# Substitutions in an antibody Fv against ribosomal protein bS20

The target is small ribosomal subunit protein bS20 from Mesomycoplasma hyopneumoniae.

Target sequence: MANIKSKIKSITKMQKARARNNAIKSRVKTAIKKAKIAISTDASNKSDLIAKAHSEISKAKSKGVFHKNKANRKISRLNLFANTYTTPAQ

Starting Fv: VH: QVQLVQSGAEVKKPGASVKVSCKASGYTFTDYLINWVRQATGQGLEWMGWINTRKGTTGYAQKFQGRVTMTRNTSISTAYMELSSLRSEDTAVYYCARPLTNDGDMNFGYWGQGTTVTVSS VL: QSVLTQPPSVSAAPGQKVTISCSGSSSNIGDLIVSWYQQLPGTAPKLLIYDDNKRPSGIPDRFSGSKSGTSATLGITGLQTGDEADYYCGTLDVSVRLSVVFGGGTKLTVL

Predicted starting complex, target first:
């Protein structure tokens, strides 16, 4: 028979996992945005920021935060943005 | 140390143009963007655009597209902002600013002293 | 009208704590990185906080930044009369094209 202490421990473990997953998603989102900004401005360290974004996406995949297909799509879309971006004429 | 030193105050009539300079020292000029920000008297900050000092490419705020031209001369580590078809509402202090980091973020860690541009009839 | 909303003024006594809010949207604060600037009268702005909560070298730790949802907050503890200034939040915005947006500014009075 489960006791109150065991149920509290289970709830706390779920809340901790959710918070960690949200932090991982937030780091990925930030890394992608920084990479896109660096590409758009042709910043001197844009290659490092693209690599950082790839690394954060891959970590999220390996930790199960993103399914493989979602992670691959995020990487592919960032690479496409990097390879096709041109400075706006206007 | 990093310094951005701007050209002196300007008084202009409506319809004229103004070109403000920003001379950089204390760092590798081509490693960082230069941004331009203005502030009318008693008003907030208004971003105008950036220039990539290495390539000379630019990104302008939509409000200034078609009136602003940002350039640079890498041999003298100097950026320029030219605003044309001046109106009285262009009266402001114009700042050049450099990001603290070279990661593409716009965290303006270094600012010029400001250039007052007055547009009056 | 500023894209980012700040209270027009705040005040507190020397030694006390104040917070300054900056309210934005998902196209800026919600998804992007916030900076805070101090502008003393007659001077250029000075960067206080970048990357939401980091301090540049030389900025004392009584200045702090935080972000939650689409809002950011600058905290100042141990208020000094020299803190009397205008304070601006700034961030990137992606609603139309990549741009920099600032709040309208908050005048801090130390009474």
């Amino acid at each position: 028979m489960a006791n109150i202490k065991s149920k509290i421990k289970s709830i706390t473990k779920m809340q901790k996992a959710r918070a960690r997953n949200n932090a991982i998603k937030s780091r990925v989102k930030t890394a992608i945005k920084k990479a896109k900004i660096a590409i758009s401005t042709d910043a001197s360290n844009k290659s490092d920021l693209i690599a950082k974004a790839h690394s954060e996406i891959s970590k999220a995949k390996s930790k199960g935060v993103f399914h493989k297909n979602k992670a691959n799509r995020k990487i592919s879309r960032l690479n496409l943005f990097a390879n096709t971006y041109t400075t706006p004429a206007q | 140390q990093v310094q951005l030193v701007q050209s002196g105050a300007e008084v202009k009539k409506p319809g004229a143009s103004v070109k403000v300079s920003c001379k950089a020292s204390g760092y590798t000029f081509t490693d960082y963007l230069i941004n331009w920000v203005r502030q009318a008297t008693g008003q907030g900050l208004e971003w105008m655009g950036w220039i990539n000092t290495r390539k000379g490419t630019t990104g302008y705020a939509q409000k200034f597209q078609g009136r602003v031209t940002m350039t640079r001369n890498t041999s003298i580590s100097t950026a320029y902002m030219e605003l044309s078809s001046l109106r009285s509402e262009d009266t402001a202090v114009y700042y050049c600013a450099r990001p603290l980091t070279n990661d593409g973020d716009m965290n303006f860690g270094y600012w010029g002293q400001g250039t007052t541009v007055t547009v009056s009839s | 009208q500023s894209v980012l909303t700040q209270p027009p003024s705040v005040s507190a006594a020397p030694g006390q704590k104040v917070t300054i809010s900056c309210s934005g949207s998902s196209s800026n604060i919600g998804d992007l990185i916030v900076s805070w600037y101090q502008q003393l009268p007659g001077t250029a702005p000075k960067l206080l906080i970048y990357d939401d909560n980091k301090r540049p070298s030389g900025i004392p730790d009584r200045f702090s930044g935080s972000k939650s949802g689409t809002s950011a907050t600058l905290g100042i503890t141990g208020l000094q009369t020299g803190d009397e200034a205008d304070y601006y939040c700034g961030t990137l915005d992606v609603s139309v094209r990549l741009s920099v947006v600032f709040g309208g500014g908050t005048k801090l009075t130390v009474l």

All structures and binding effects described here are computed predictions, not experimental measurements.

## Candidate 1: L:I33D

Modeling suggests that the binder's affinity stays about the same upon L:I33D. (H: and L: mark the heavy and light chains, each numbered sequentially; target residues have no prefix.) The substitution puts a carboxylate in place of a hydrophobic side chain in CDR-L1. Neither version can be placed reliably on the target, so the starting Fv remains the template, the best design so far and the basis for the next candidate.

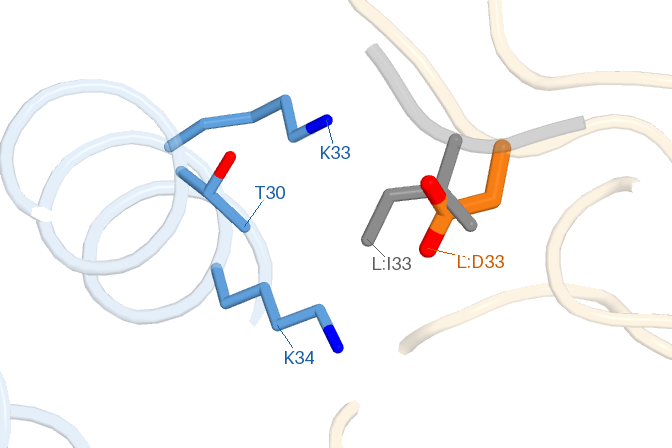
L:I33D is shown with the old side chain in gray, the new one in orange, and target Thr30, Lys33 and Lys34 in blue. Throughout, dashed lines are the polar contacts of just the one model drawn; a bond that most other predictions lack is treated as absent in the text.

## Candidate 2: L:V94I

Binding is evaluated for L:V94I, which is predicted to help greatly. The Fv now adopts a defined pose, with L:Ile94 of CDR-L3 resting against Lys36. Isoleucine is one carbon larger than valine, and the extra reach probably lets it meet the hydrocarbon stem of the lysine. This candidate becomes the template.

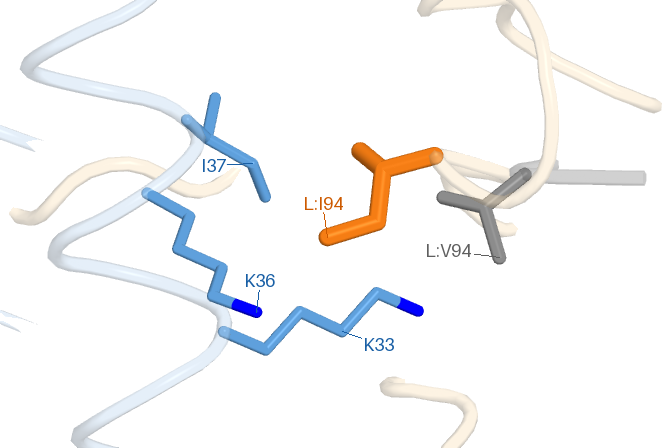
L:V94I is shown with target Lys33, Lys36 and Ile37.

## Candidate 3: H:K55R

Here is what H:K55R does to this binder: it lowers predicted affinity. At this CDR-H2 position, both lysine and arginine lie against Asp42 and form a salt bridge with it, so the local contacts do not explain the loss. Elsewhere, the CDR-L1 backbone gains hydrogen bonds to Lys33, but L:Asp31 loses its salt bridge to Lys29. The template keeps lysine.

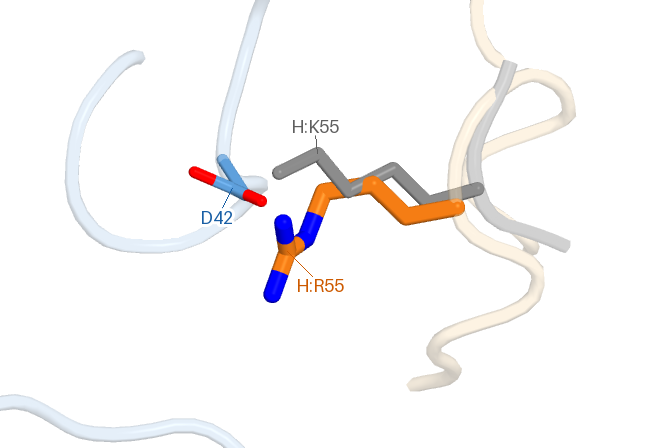
H:K55R is shown with target Asp42.

## Candidate 4: H:K55S, L:G30E and L:I33D

When H:K55S, L:G30E and L:I33D are combined, predicted binding worsens sharply, and no reliable pose remains. Serine cannot reproduce the salt bridge from H:Lys55 to Asp42, and aspartate lacks the nonpolar surface that L:Ile33 lays against Thr30, Lys33 and Lys34. L:Gly30 has no lasting contact, although replacing a glycine can restrict a loop. Any of these could contribute, and the set is dropped.

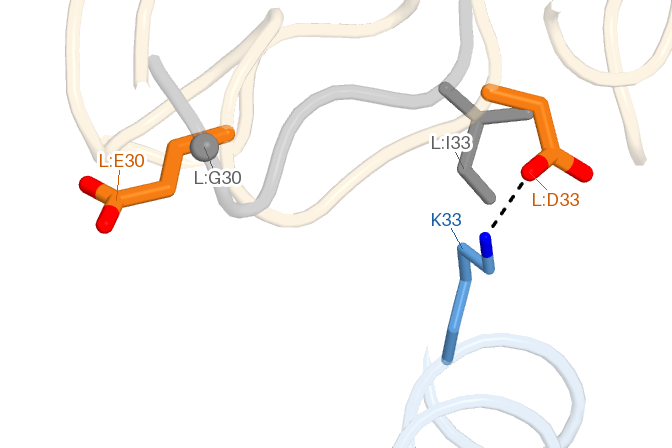
L:I33D and L:G30E are shown with target Lys33, with the old binder superimposed on the new pose.

## Candidate 5: H:K55R, H:N102Y and L:L98F

Here is the call for H:K55R, H:N102Y and L:L98F: predicted binding is down. H:Arg55 keeps the Asp42 salt bridge. In CDR-H3, H:Tyr102 hydrogen-bonds to Ser44 and leans on Asn45, replacing a backbone hydrogen bond to Asn45. In CDR-L3, L:Phe98 meets Ser40, Thr41 and Tyr85 instead of Ile37.

Losses elsewhere may outweigh these new contacts: the light chain gives up salt bridges to Lys29 and Lys34, and L:Ile94 leaves Lys36. The template is unchanged.

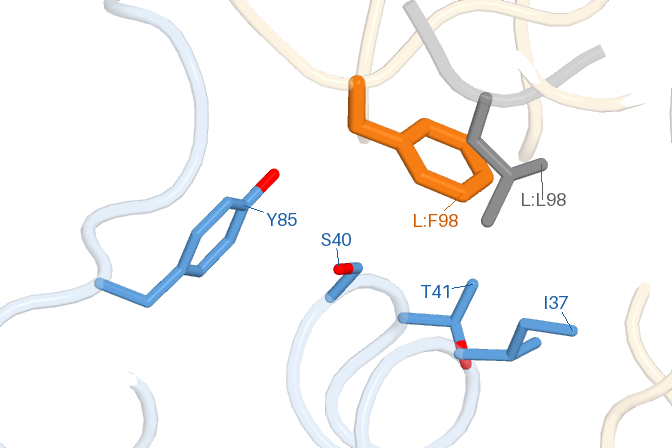
L:L98F is shown with target Ile37, Ser40, Thr41 and Tyr85.

## Candidate 6: L:L32W, L:I33D and L:L92V

Modeling suggests that the binder gains a great deal of affinity upon L:L32W, L:I33D and L:L92V. Whereas L:Leu32 only grazes Lys33, the broad ring of L:Trp32 covers Lys33, Lys36 and Ile37 on the target helix. L:Asp33 trades packing for a salt bridge to Lys33. In CDR-L3, the shorter L:Val92 draws back from Ile37 and loses a backbone hydrogen bond to Lys33.

The pose shifts, bringing L:Ile94 onto Phe81 and giving H:Thr57 a hydrogen bond to Asp42, while light-chain salt bridges to Lys29 and Lys34 disappear. A ring beside a carboxylate plausibly suits lysine's nonpolar stem and charged tip, but no single substitution can be credited. All three enter the template.

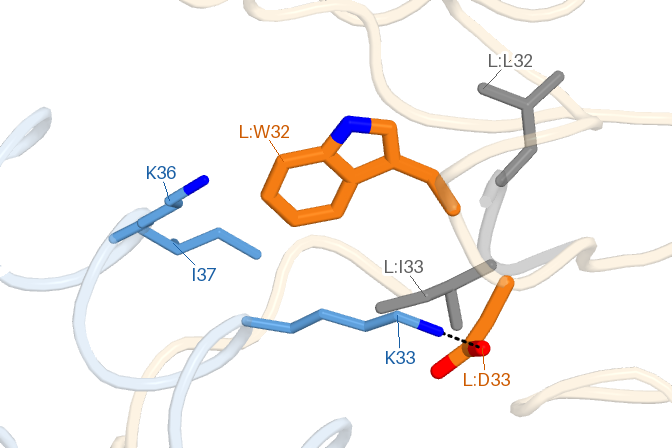
L:I33D and L:L32W are shown with target Lys33, Lys36 and Ile37, with the old binder superimposed on the new pose.

## Candidate 7: H:K55N, H:T57K and L:D31E

Binding is evaluated for H:K55N, H:T57K and L:D31E, which together are predicted neither to help nor to hurt. H:Asn55 hydrogen-bonds to Asp42, while the salt bridge passes to H:Lys57 in the same loop. L:Glu31 adds a backbone hydrogen bond to Lys33. Asp42 thus keeps similar partners, which may explain the even result. The template stands.

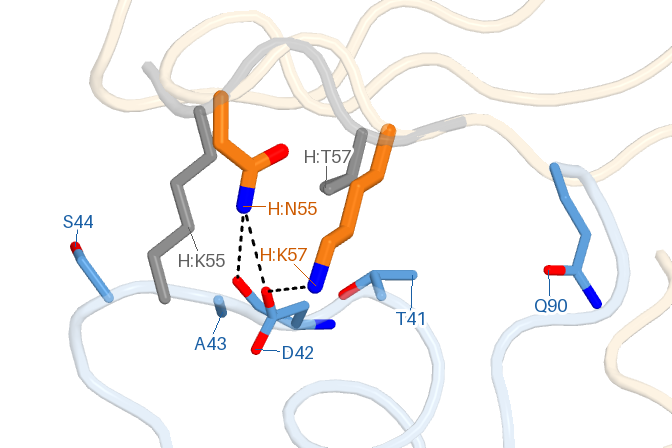
H:K55N and H:T57K are shown with target Thr41, Asp42, Ala43, Ser44 and Gln90.

## Candidate 8: H:K55H, H:T58V and H:G59I

Together, H:K55H, H:T58V and H:G59I lower predicted affinity steeply and leave the pose uncertain. All lie in CDR-H2. Histidine, being mostly neutral, is a poor salt-bridge partner for Asp42, and valine lacks the hydroxyl that H:Thr58 offers Gln90. H:Gly59 has no stable target contact, but isoleucine there could crowd the loop. These effects cannot be separated, and none of the substitutions is kept.

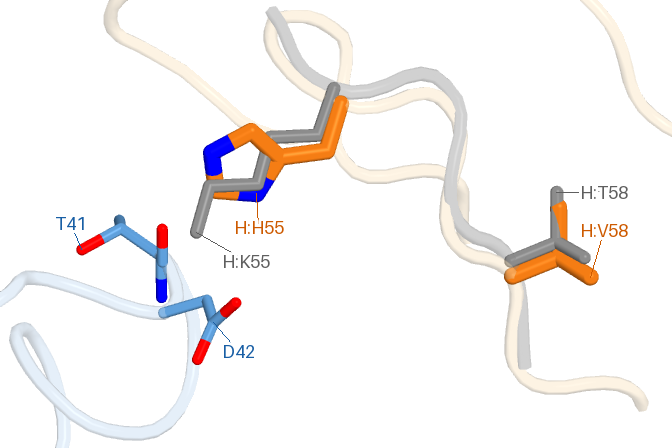
H:K55H and H:T58V are shown with target Thr41 and Asp42, with the old binder superimposed on the new pose.

## Candidate 9: H:R54Y, H:K55N and L:V92M

With H:R54Y, H:K55N and L:V92M, computed binding worsens greatly. In CDR-H2, H:Tyr54 settles against Ser44, which arginine only brushes, and H:Asn55 hydrogen-bonds to Asp42 without a salt bridge. L:Met92 reaches Ile37. The cost may lie in CDR-H3, where H:Asn102 loses its backbone hydrogen bond to Asn45 and H:Asp103 its salt bridge to Lys34. The template is retained.

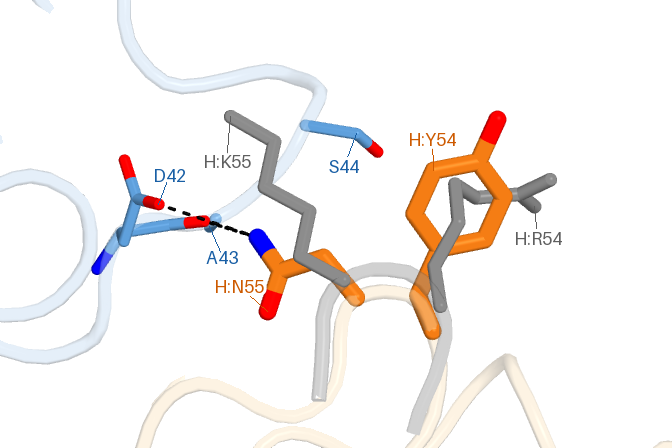
H:K55N and H:R54Y are shown with target Asp42, Ala43 and Ser44.

## Candidate 10: L:D31R, L:D33Y and L:I94Y

The prediction for L:D31R, L:D33Y and L:I94Y is that binding is far down. L:Tyr33 contacts Thr30 and Lys33 but gives up the salt bridge. L:Arg31 makes a backbone hydrogen bond to Lys33, and L:Tyr94 keeps Phe81 while exchanging Lys36 for Ser40. A more positive CDR-L1 probably suits this lysine-rich helix poorly, although the change at L:Ile94 may also matter. The set is discarded.

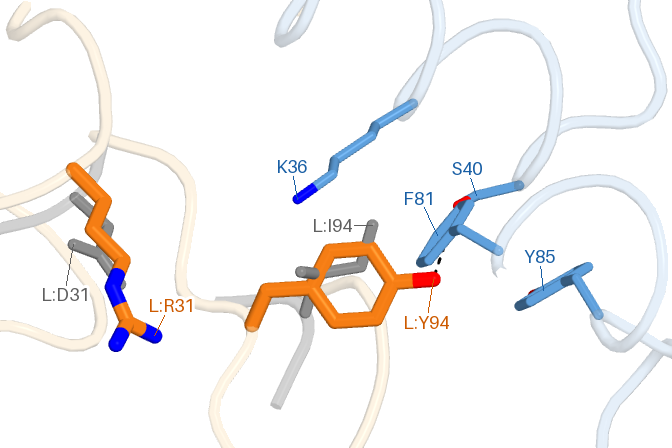
L:I94Y and L:D31R are shown with target Lys36, Ser40, Phe81 and Tyr85.

## Candidate 11: H:D103Y, H:G104M and L:R97F

Modeling suggests that the binder retains its affinity upon H:D103Y, H:G104M and L:R97F. In CDR-H3, H:Asp103 lies against Lys34 and Leu49 and pairs with the lysine's charge, whereas H:Tyr103 touches Ala43 instead. H:Met104 takes over the vacated packing. In CDR-L3, L:Phe97 extends a contact with Pro88 back to Tyr85. The added packing may offset the lost salt bridge, but the template does not change.

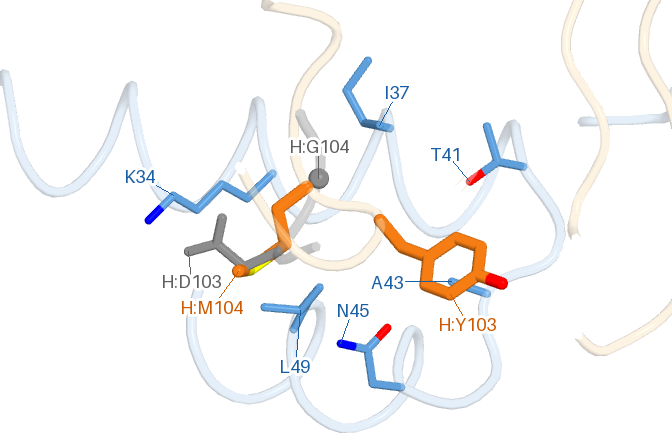
H:D103Y and H:G104M are shown with target residues including Lys34, Ala43 and Leu49, with the old binder superimposed on the new pose.

## Candidate 12: H:K55N

Evaluated alone, H:K55N neither helps nor hurts predicted binding. Asparagine loses the salt bridge but hydrogen-bonds to both the backbone and the side chain of Asp42. The charge therefore appears dispensable here, which suggests that the loss in candidate 9 involves H:R54Y, L:V92M or the combination. The template keeps H:Lys55.

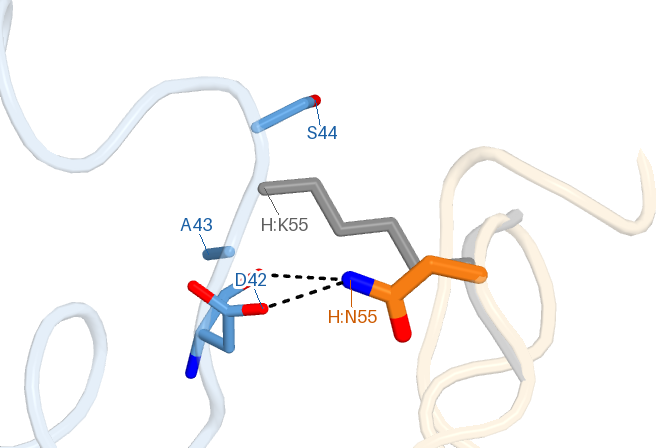
H:K55N is shown with target Asp42, Ala43 and Ser44.

## Candidate 13: H:T58S, H:D103M and L:I94R

Here is what H:T58S, H:D103M and L:I94R do to this binder: they lower predicted affinity severely, and the pose is no longer well defined. Serine retains a hydroxyl that could serve Gln90, but methionine cannot form the Lys34 salt bridge, and arginine brings a positive charge to a site that packs against Lys36 and Phe81. Repulsion is a plausible cause, though it is not isolated. Nothing is carried forward.

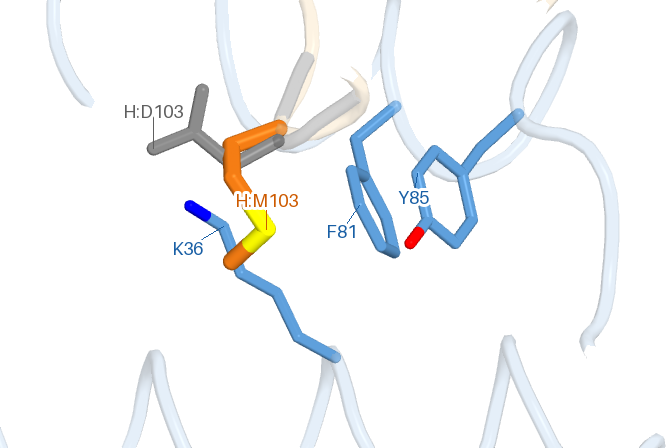
H:D103M is shown in a view that includes target Lys36, Phe81 and Tyr85, with the old binder superimposed on the new pose.

## Candidate 14: H:K55S, L:W32Y and L:S99E

For H:K55S, L:W32Y and L:S99E, modeled binding holds. H:Ser55 scarcely reaches Asp42, and L:Glu99 in CDR-L3, like the serine it replaces, makes no persistent contact. L:Tyr32 loses Ile37 but still lies on Lys33 and hydrogen-bonds to Lys36, so a smaller aromatic ring seems workable in this combination. The template stays as it is.

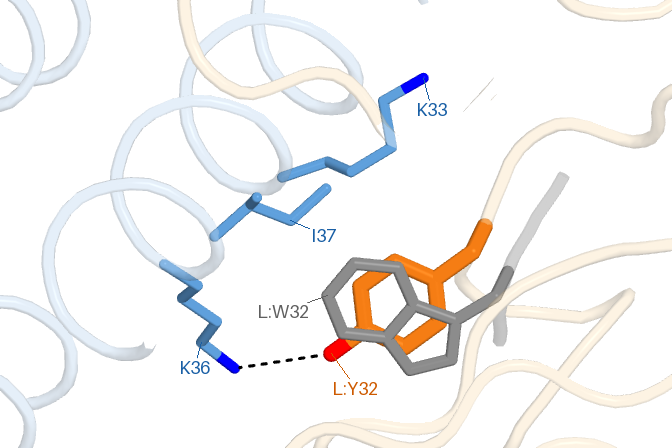
L:W32Y is shown with target Lys33, Lys36 and Ile37.

## Candidate 15: H:M106Q

Here is the call for H:M106Q: predicted binding is flat. This CDR-H3 methionine only skims Ile37 and Thr41, and glutamine keeps a faint contact with Ile37. Such light involvement may be why a polar replacement is tolerated. Methionine stays in the template.

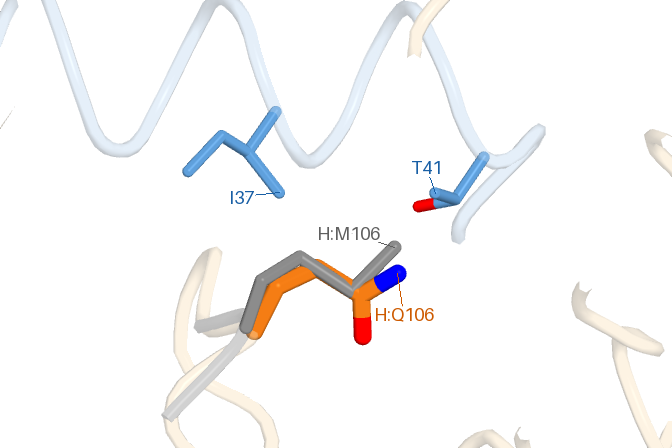
H:M106Q is shown with target Ile37 and Thr41.

## Candidate 16: H:R54D, H:T57K and L:I94M

Modeling suggests that the binder gains a little affinity upon H:R54D, H:T57K and L:I94M. H:Asp54 turns a glancing contact with Ser44 into a hydrogen bond. H:Lys57 gives up threonine's hydrogen bond to Asp42, but lies along Asp42 and Thr87 and hydrogen-bonds to the latter. L:Met94 preserves the packing against Lys36 and Phe81. The new polar contacts may account for the small gain, and all three substitutions are carried forward.

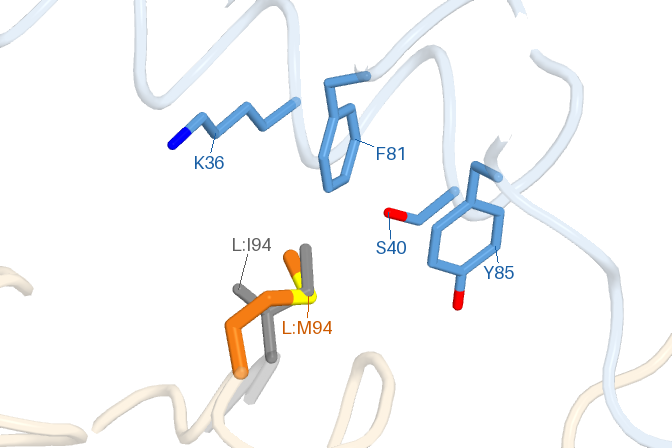
L:I94M is shown with target Lys36, Ser40, Phe81 and Tyr85.

## The resulting design and what bS20 favors

Candidate 16 is the best of the series and is predicted to bind far better than the starting Fv. It differs from that Fv by H:R54D, H:T57K, L:L32W, L:I33D, L:L92V and L:V94M.

Final Fv: VH: QVQLVQSGAEVKKPGASVKVSCKASGYTFTDYLINWVRQATGQGLEWMGWINTDKGKTGYAQKFQGRVTMTRNTSISTAYMELSSLRSEDTAVYYCARPLTNDGDMNFGYWGQGTTVTVSS VL: QSVLTQPPSVSAAPGQKVTISCSGSSSNIGDWDVSWYQQLPGTAPKLLIYDDNKRPSGIPDRFSGSKSGTSATLGITGLQTGDEADYYCGTVDMSVRLSVVFGGGTKLTVL

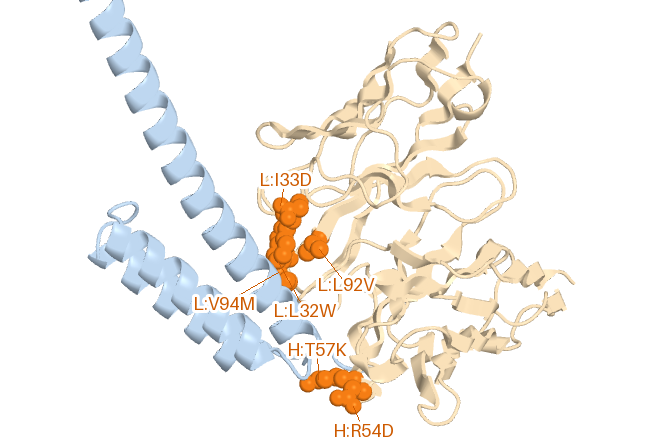
The whole complex is shown with the target in pale blue, the binder in pale orange, and side chains that differ from the start as orange spheres.

Along the target's lysine-rich helix, the predictions favor nonpolar packing flanked by negative charge. Isoleucine or methionine at L:94 meets Lys36 and Phe81, and an aromatic ring at L:32 covers Lys33, with tryptophan also spanning Lys36 and Ile37. L:Asp33 and H:Asp103 pair with Lys33 and Lys34, although extra packing may stand in for the latter bridge. Only L:V94I shows a predicted gain in isolation.

At the target's loops, the predictions favor polar partners: H:Asp54 for Ser44, H:Asn52 and H:Lys55 for Asp42, H:Lys57 for Thr87, H:Thr58 for Gln90, and the H:Asn102 backbone for Asn45. Position H:55 accepts asparagine but fares worse with arginine.

The predictions disfavor combinations that add positive charge opposite the helix or place branched hydrophobic residues at H:58 and H:59. They also disfavor combinations of larger side chains that gain local contacts while established ones are lost, as in candidates 5 and 9.